# Substitutions in a minibinder against an AsnC family regulator

The surface this binder covers is an exposed β-strand, together with the helix and loops beside it, on an AsnC family transcriptional regulator from Actinomycetes.

Target sequence: MVQGYSARINPEAVGHLLSAFVAITPLDPSQPDDAPARLEHIEEVESCYSVAGEESYVLLVRVASARALEDLLQRIRTTANVRTRSTIILNTFYSDRQHIP

Starting binder, 90 residues: SKDRYLAGAAFEMKDNDGETDYAFPLLAVDKKNNTASLALENAKEPPSDFEEYFSGETMPLEIAKKIFEEFIEVFKENGMKFKGFFLLVH

Predicted starting complex, target first:
């Protein structure tokens, strides 16, 4: 019997994997826009989307901690010469939801 | 709105060219619903557009505050210079 579920929820809220959407914008728009290629080798970057709007791409990243996220963001900024704006996703409550016909 | 505010901290850093830049951990609080969203922005100046930070996903305020504090500690441990807190309303 699983009991104490509410008592064990604290580890899931803190110290678990953190996800973030990281919007990136080239610092030098006169240079080639090759951020996806430059970032492809970074394993923490799970997805890279080209987006419409003010930013050029949005990345989905997953890391083990706040420290790991900041370290990753610095690597992204340096590797792709971009400015970053991140939105933190604490938990995924719904994923791969069934489309309703 | 009196029910929403954007709280942030400013930490001084260097950009790729060695020039002054800032890291802004940001907490967009909805007091009425006791929720917040959390963002990290790397920019030359603090945010001035209040509304863009309230269109995203939210989490319980207590959780958001804890993660916000963790980022502040990370920035201090990385030697970034704390420059102050700020608050935007309306």
């Amino acid at each position: 019997m699983v009991q104490g579920y509410s008592a064990r929820i604290n580890p899931e809220a803190v110290g678990h994997l953190l996800s973030a959407f990281v919007a990136i914008t080239p610092l030098d728009p006169s240079q080639p826009d090759d951020a996806p290629a430059r970032l492809e080798h970074i394993e923490e970057v799970e997805s890279c989307y080209s987006v419409a709007g003010e930013e050029s791409y949005v990345l989905l990243v997953r890391v083990a901690s706040a420290r790991a996220l900041e370290d990753l963001l610095q690597r992204i900024r340096t590797t792709a010469n971009v400015r970053t704006r991140s939105t933190i996703i604490l938990n995924t409550f719904y994923s791969d939801r069934q489309h309703i016909p | 709105s009196k029910d929403r505010y954007l709280a942030g901290a400013a930490f001084e850093m260097k950009d790729n060219d060695g020039e002054t830049d800032y890291a802004f951990p940001l907490l967009a609080v909805d007091k009425k619903n006791n929720t917040a969203s959390l963002a990290l922005e790397n920019a030359k100046e603090p945010p001035s557009d209040f509304e863009e930070y309230f269109s995203g996903e939210t989490m319980p305020l207590e959780i958001a505050k804890k993660i916000f504090e963790e980022f502040i500690e990370v920035f201090k441990e990385n030697g970034m210079k704390f420059k102050g807190f700020f608050l935007l309303v309306h």

The binder's third strand pairs with target residues T84 to I88, while its second helix lies against the target's A66 to E70. All structures and outcomes here are computed predictions, not laboratory measurements. Each design makes one substitution in the baseline, the best binder so far.

## N16W

What happens when tryptophan replaces the binder's loop residue N16?

The design ranks lower. Asparagine hydrogen-bonds to the target's N81 and the backbone of its R77, whereas the variant cannot be placed reliably. A bulky indole probably cannot reproduce the small amide's bonds.

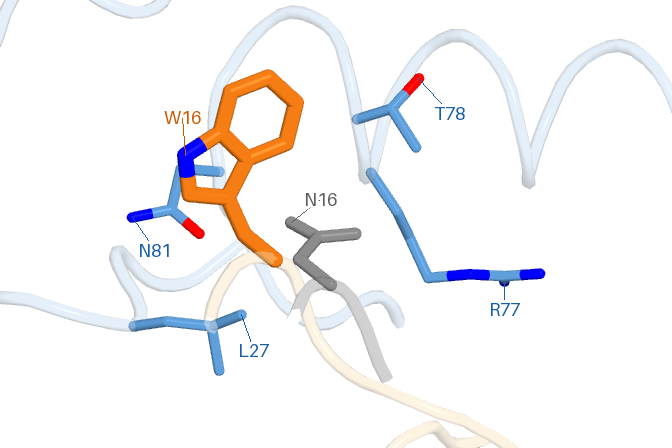
N16W, with the old side chain gray, the new one orange, and target residues L27, R77, T78 and N81 blue. Only one of the repeated predictions is pictured each time, with dashes for its possible hydrogen bonds; the discussion ignores those that don't recur across predictions.

## N42D

How does aspartate compare with asparagine at position 42, in the binder's third strand?

Predicted affinity rises, and N42D enters the baseline. Asparagine rests against target R77 and pairs with target T84 through the backbone. Aspartate keeps that pairing, forms a salt bridge with R77, hydrogen-bonds further with T84, and packs against the target's R83 and T84. A negative charge plausibly suits this arginine-rich patch.

Elsewhere, binder M13, D15 and N16 gain contacts with target R77, L27 and T78 respectively. N16 loses its bond to the R77 backbone, and binder L40 eases off target I88.

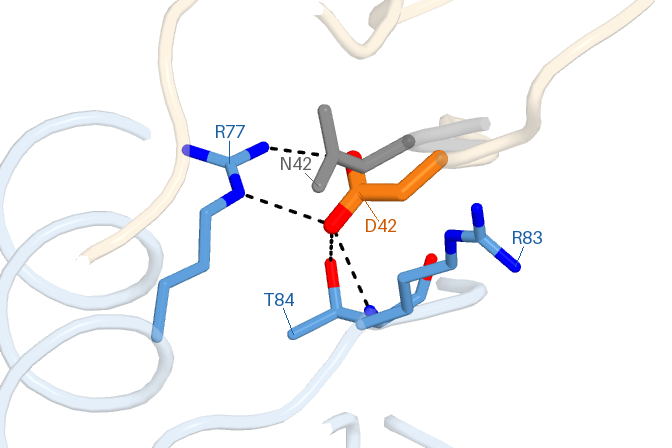
N42D beside target R77, R83 and T84.

## D42S

And what does serine do at the same position?

It is predicted to diminish binding sharply, and no dependable complex emerges. Serine is short and neutral, so losing the salt bridge to target R77, and perhaps the side-chain bonds to target T84, is a likely cause.

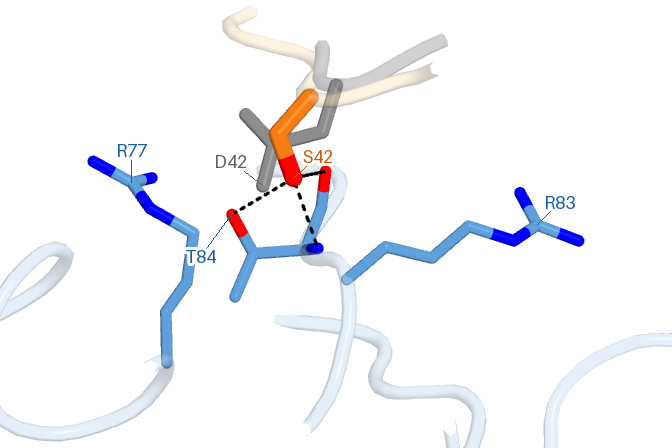
D42S with target R77, R83 and T84.

## F71L

How does leucine fare in place of F71, on the binder's second helix?

This design ranks far lower. Phenylalanine nestles against the target's A66, L69 and I88; with leucine, the binder's placement is uncertain. Although hydrophobic, leucine may be too small to fill the ring's space.

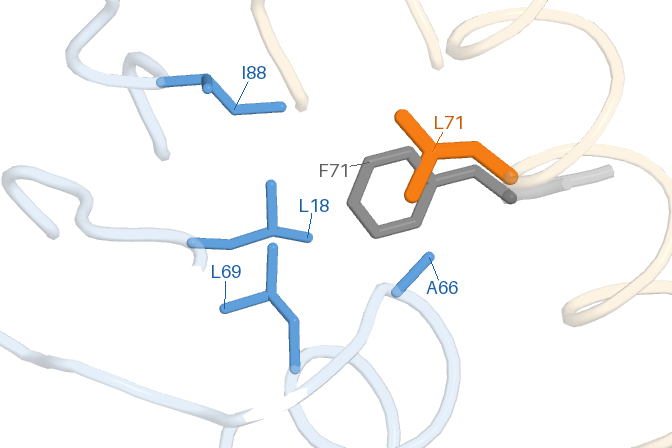
F71L among target L18, A66, L69 and I88.

## A39F

What follows from enlarging the binder's third-strand A39 to phenylalanine?

The substitution is predicted to boost binding and is carried forward. Alanine only grazes target S86 and T87, while the ring lies against T87, probably burying more surface. Binder E41 also gains a salt bridge to target R85, though binder L40 stops packing against S86.

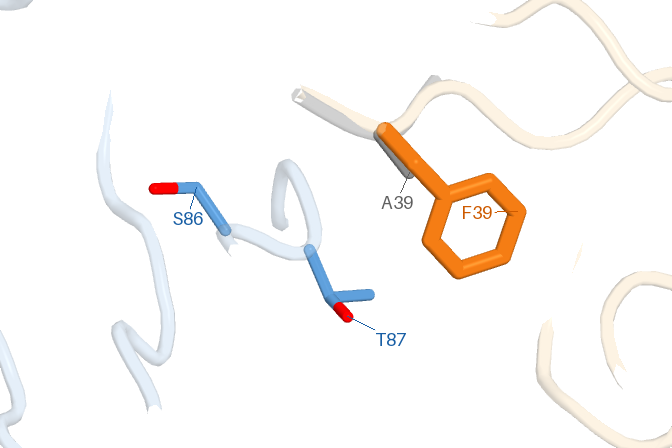
A39F opposite target S86 and T87.

## F39E

What if that position carries glutamate instead?

Predicted affinity falls steeply. The ring that covers target T87 is gone, and the binder finds no convincing position. A carboxylate presumably makes a poor replacement for a broad nonpolar face, even with target R85 nearby.

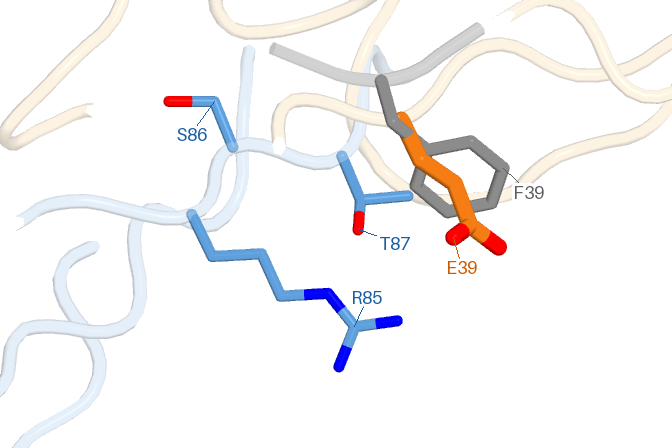
F39E laid onto the baseline's pose, with target R85, S86 and T87.

## F71Y

Does adding a hydroxyl to the binder's F71 matter?

Yes, the tyrosine variant is a much poorer predicted binder. In the baseline, phenylalanine contacts target L18, A66, L69 and I88, all nonpolar. The variant has no trustworthy pose, but burying a hydroxyl without a hydrogen-bond partner could explain the penalty.

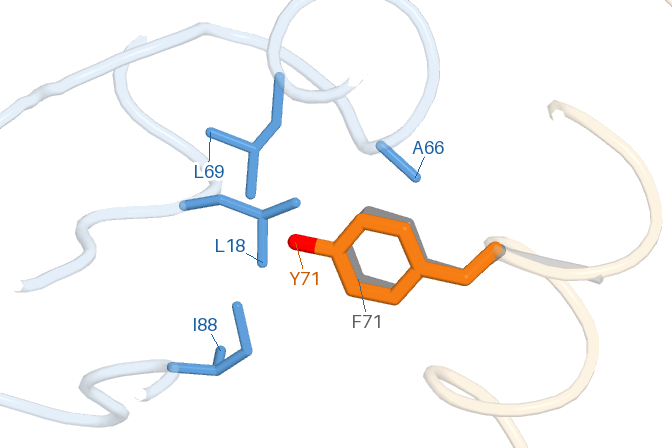
F71Y overlaid on the baseline's pose, among target L18, A66, L69 and I88.

## L38A

What is the effect of trimming L38, in the binder's third strand, to alanine?

It is predicted to be strongly deleterious. The contacts do not explain why: both residues pair with the backbone of target I88 and pack against it. Binder Y53 and I67 even gain contacts with target R85 and I88 respectively. Alanine may simply bury less surface.

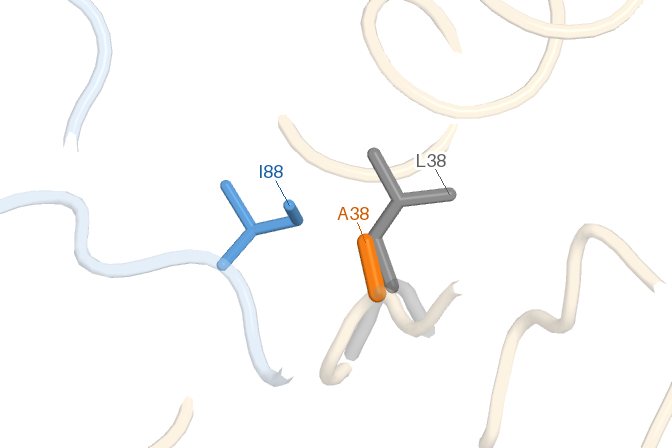
L38A next to target I88.

## F71R

How does the interface respond to arginine at binder position 71?

The design ranks far below the baseline and has no well-defined binding mode. Phenylalanine's partners, target L18, A66, L69 and I88, offer little to stabilize a charge, so arginine is probably costly to bury there.

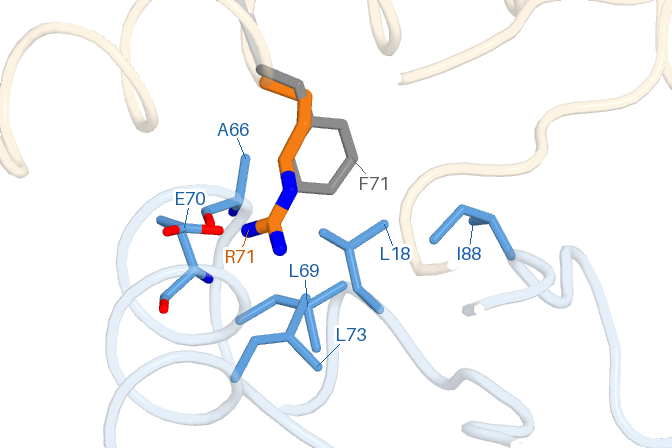
F71R placed on the baseline's pose, near target L18, A66, L69, E70, L73 and I88.

## E70G

What comes of changing the binder's own E70, in its second helix, to glycine?

Predicted affinity falls a long way, and the complex is no longer modelled with confidence. Glutamate merely brushes target A66, so direct contact explains little. Glycine's flexibility may destabilize the helix that presents binder F71.

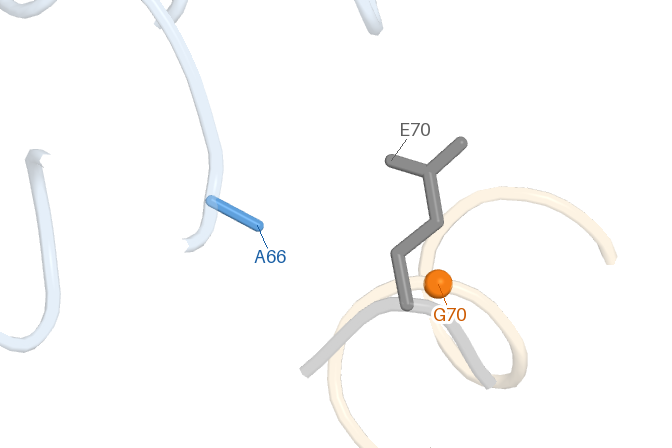
Binder E70G near target A66.

## D17N

How does neutralizing the binder's loop residue D17 affect the ranking?

The design ranks higher and becomes the baseline. Neither aspartate nor asparagine touches the target consistently, and the only contact change is that binder D42 loses its packing against target R77. The gain is thus unexplained, though an effect on loop shape or local charge is possible.

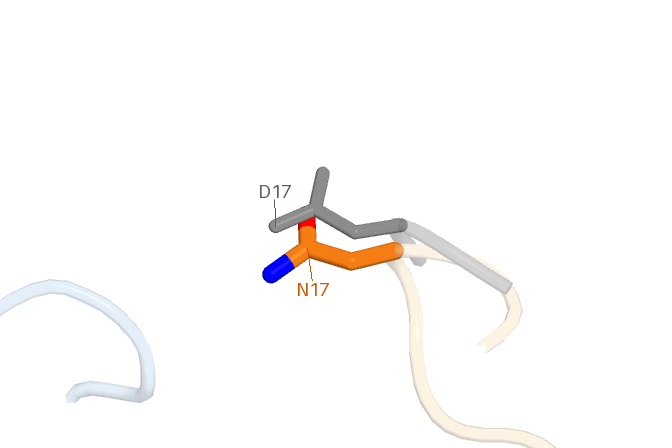
D17N, with no target residue close enough to draw.

## E52Y

What does tyrosine do in place of E52, on the binder's first helix?

The substitution is predicted to be roughly neutral, so E52 stays. Its salt bridge with target R85 gives way to a hydrogen bond and packing against the same arginine, and binder E41 also loses its salt bridge to R85. The gains and losses appear to cancel.

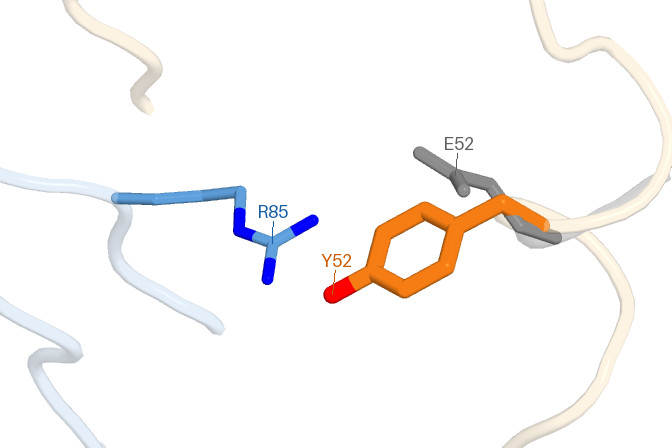
E52Y alongside target R85.

## L40S

How does serine compare with the binder's L40, in the middle of the paired strand?

It makes a poorer predicted binder. Backbone pairing with target S86 survives, but leucine's contacts with target L69, L73 and I88 vanish. This suggests that the side chain contributes by bridging nonpolar residues on the target's helix and strand.

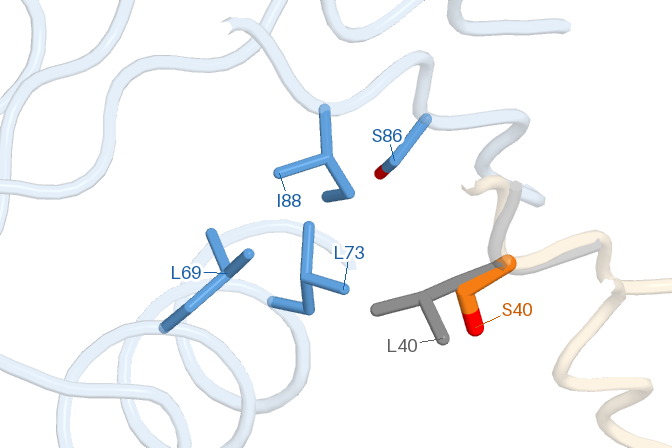
L40S facing target L69, L73, S86 and I88.

## L40F

What about phenylalanine at that position?

It is predicted to diminish binding greatly. The residue keeps its backbone bond to target S86 and touches S86 and I88, but loses leucine's contacts with target L69 and L73. Binder L38 no longer pairs with or packs against I88, and binder F39 shifts from target T87 to R85. The ring seems to push the strands out of alignment, which a new contact between binder N78 and target E70 does not offset.

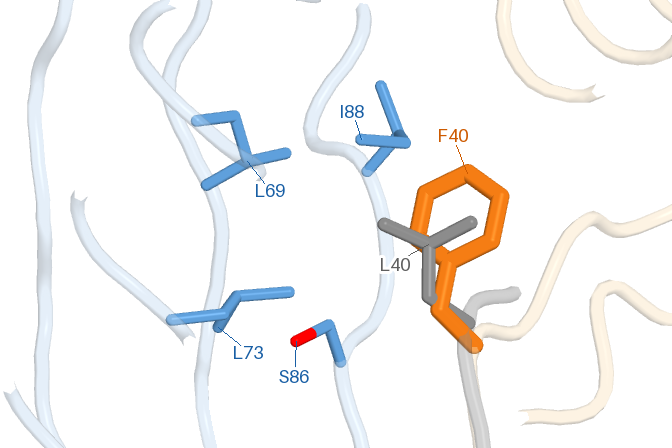
L40F amid target L69, L73, S86 and I88.

## M80K

What results from putting lysine at the binder's loop position 80?

M80K is predicted to be beneficial and joins the baseline. Methionine scarcely reaches target E70 and R77, whereas lysine forms a salt bridge with that glutamate. It also approaches the positively charged R77, but the attraction apparently outweighs the repulsion.

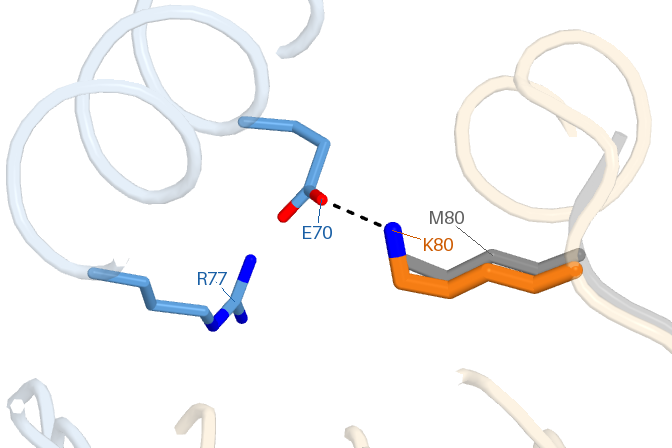
M80K with target E70 and R77.

## M13Y

How does tyrosine fare in place of M13, on the binder's first strand?

Predicted affinity falls. Methionine lies against target R77, which tyrosine hardly meets. Binder K44, V74 and N78 also lose contacts with target R83, A66 and D71 respectively. A flexible chain may fit beside the arginine more easily than a rigid ring.

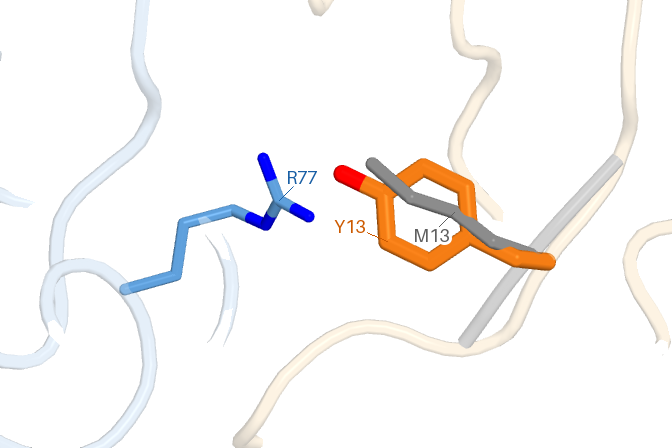
M13Y beside target R77.

## N78K

Does lysine at position 78, in the binder's second helix, change the ranking?

The design ranks about the same, and N78 is retained. Asparagine hydrogen-bonds to target R67 and D71, while lysine forms a salt bridge with D71 alone. The arrangements seem to be of similar value.

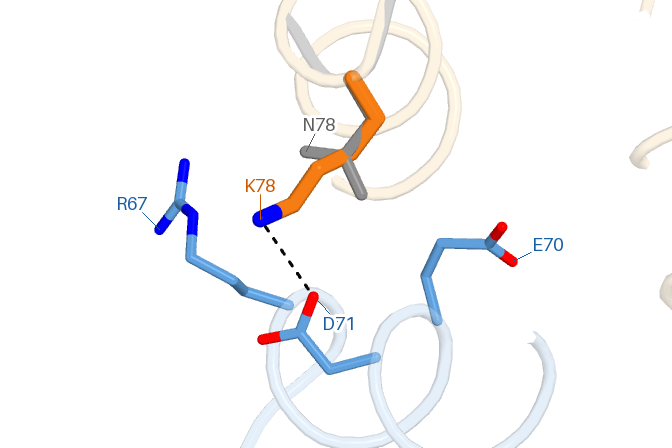
N78K near target R67, E70 and D71.

## E70Y

What happens when the binder's helical E70 becomes tyrosine?

The result is a far poorer predicted binder, for reasons the contacts leave unclear. Glutamate only skims target A66, while tyrosine packs against target P11 and A66. Binder D42 and I63 gain packing with target R77 and I9 respectively, and binder D15 loses target L27. Added contact evidently does not guarantee a higher rank.

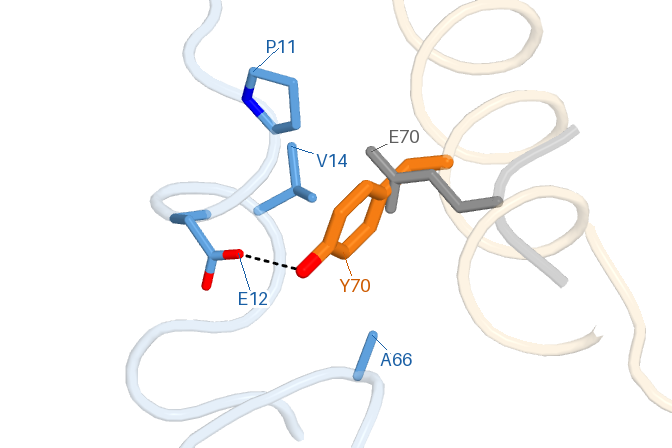
Binder E70Y with target P11, E12, V14 and A66.

## N42D, A39F, D17N and M80K together

The best design overall carries these four substitutions. It ranks far higher than the start, and its interface is predicted with confidence.

Final sequence: SKDRYLAGAAFEMKDNNGETDYAFPLLAVDKKNNTASLFLEDAKEPPSDFEEYFSGETMPLEIAKKIFEEFIEVFKENGKKFKGFFLLVH

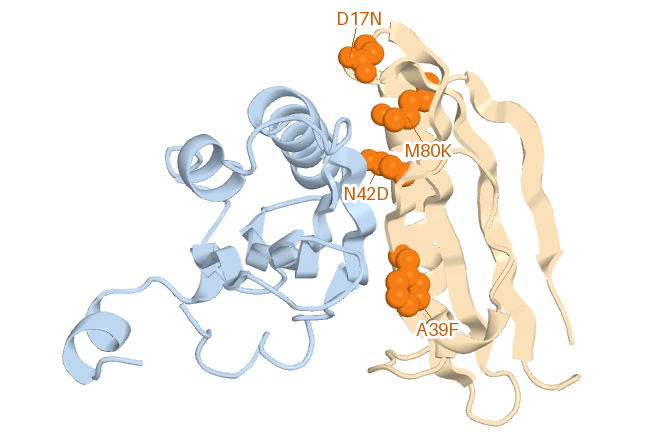
The final complex, with the target pale blue, the binder pale orange, and the side chains that differ from the start as orange spheres.

## What this target wants from a binder

The predictions favor a binder strand paired with the target's T84, S86 and I88, backed by closely fitted hydrophobic side chains. On the binder, that means leucine at 38 and 40, phenylalanine at 39 over target T87, and phenylalanine at 71 against target A66, L69 and I88.

Around this core, they favor complementary charges: binder D42 for target R77, and binder K80 for target E70. The binder also does better with a hydrogen-bonding asparagine at 16, a flexible methionine at 13 and, for unclear reasons, asparagine at 17. Its positions 52 and 78 tolerate the alternatives tried, which keep a polar link to target R85 and D71 respectively.

The predictions argue against shrinking the binder's core side chains, making them polar or charged, or forcing a ring into position 40. They also disfavor serine at 42 and both glycine and tyrosine at binder position 70, even though the glutamate there makes little contact with the target.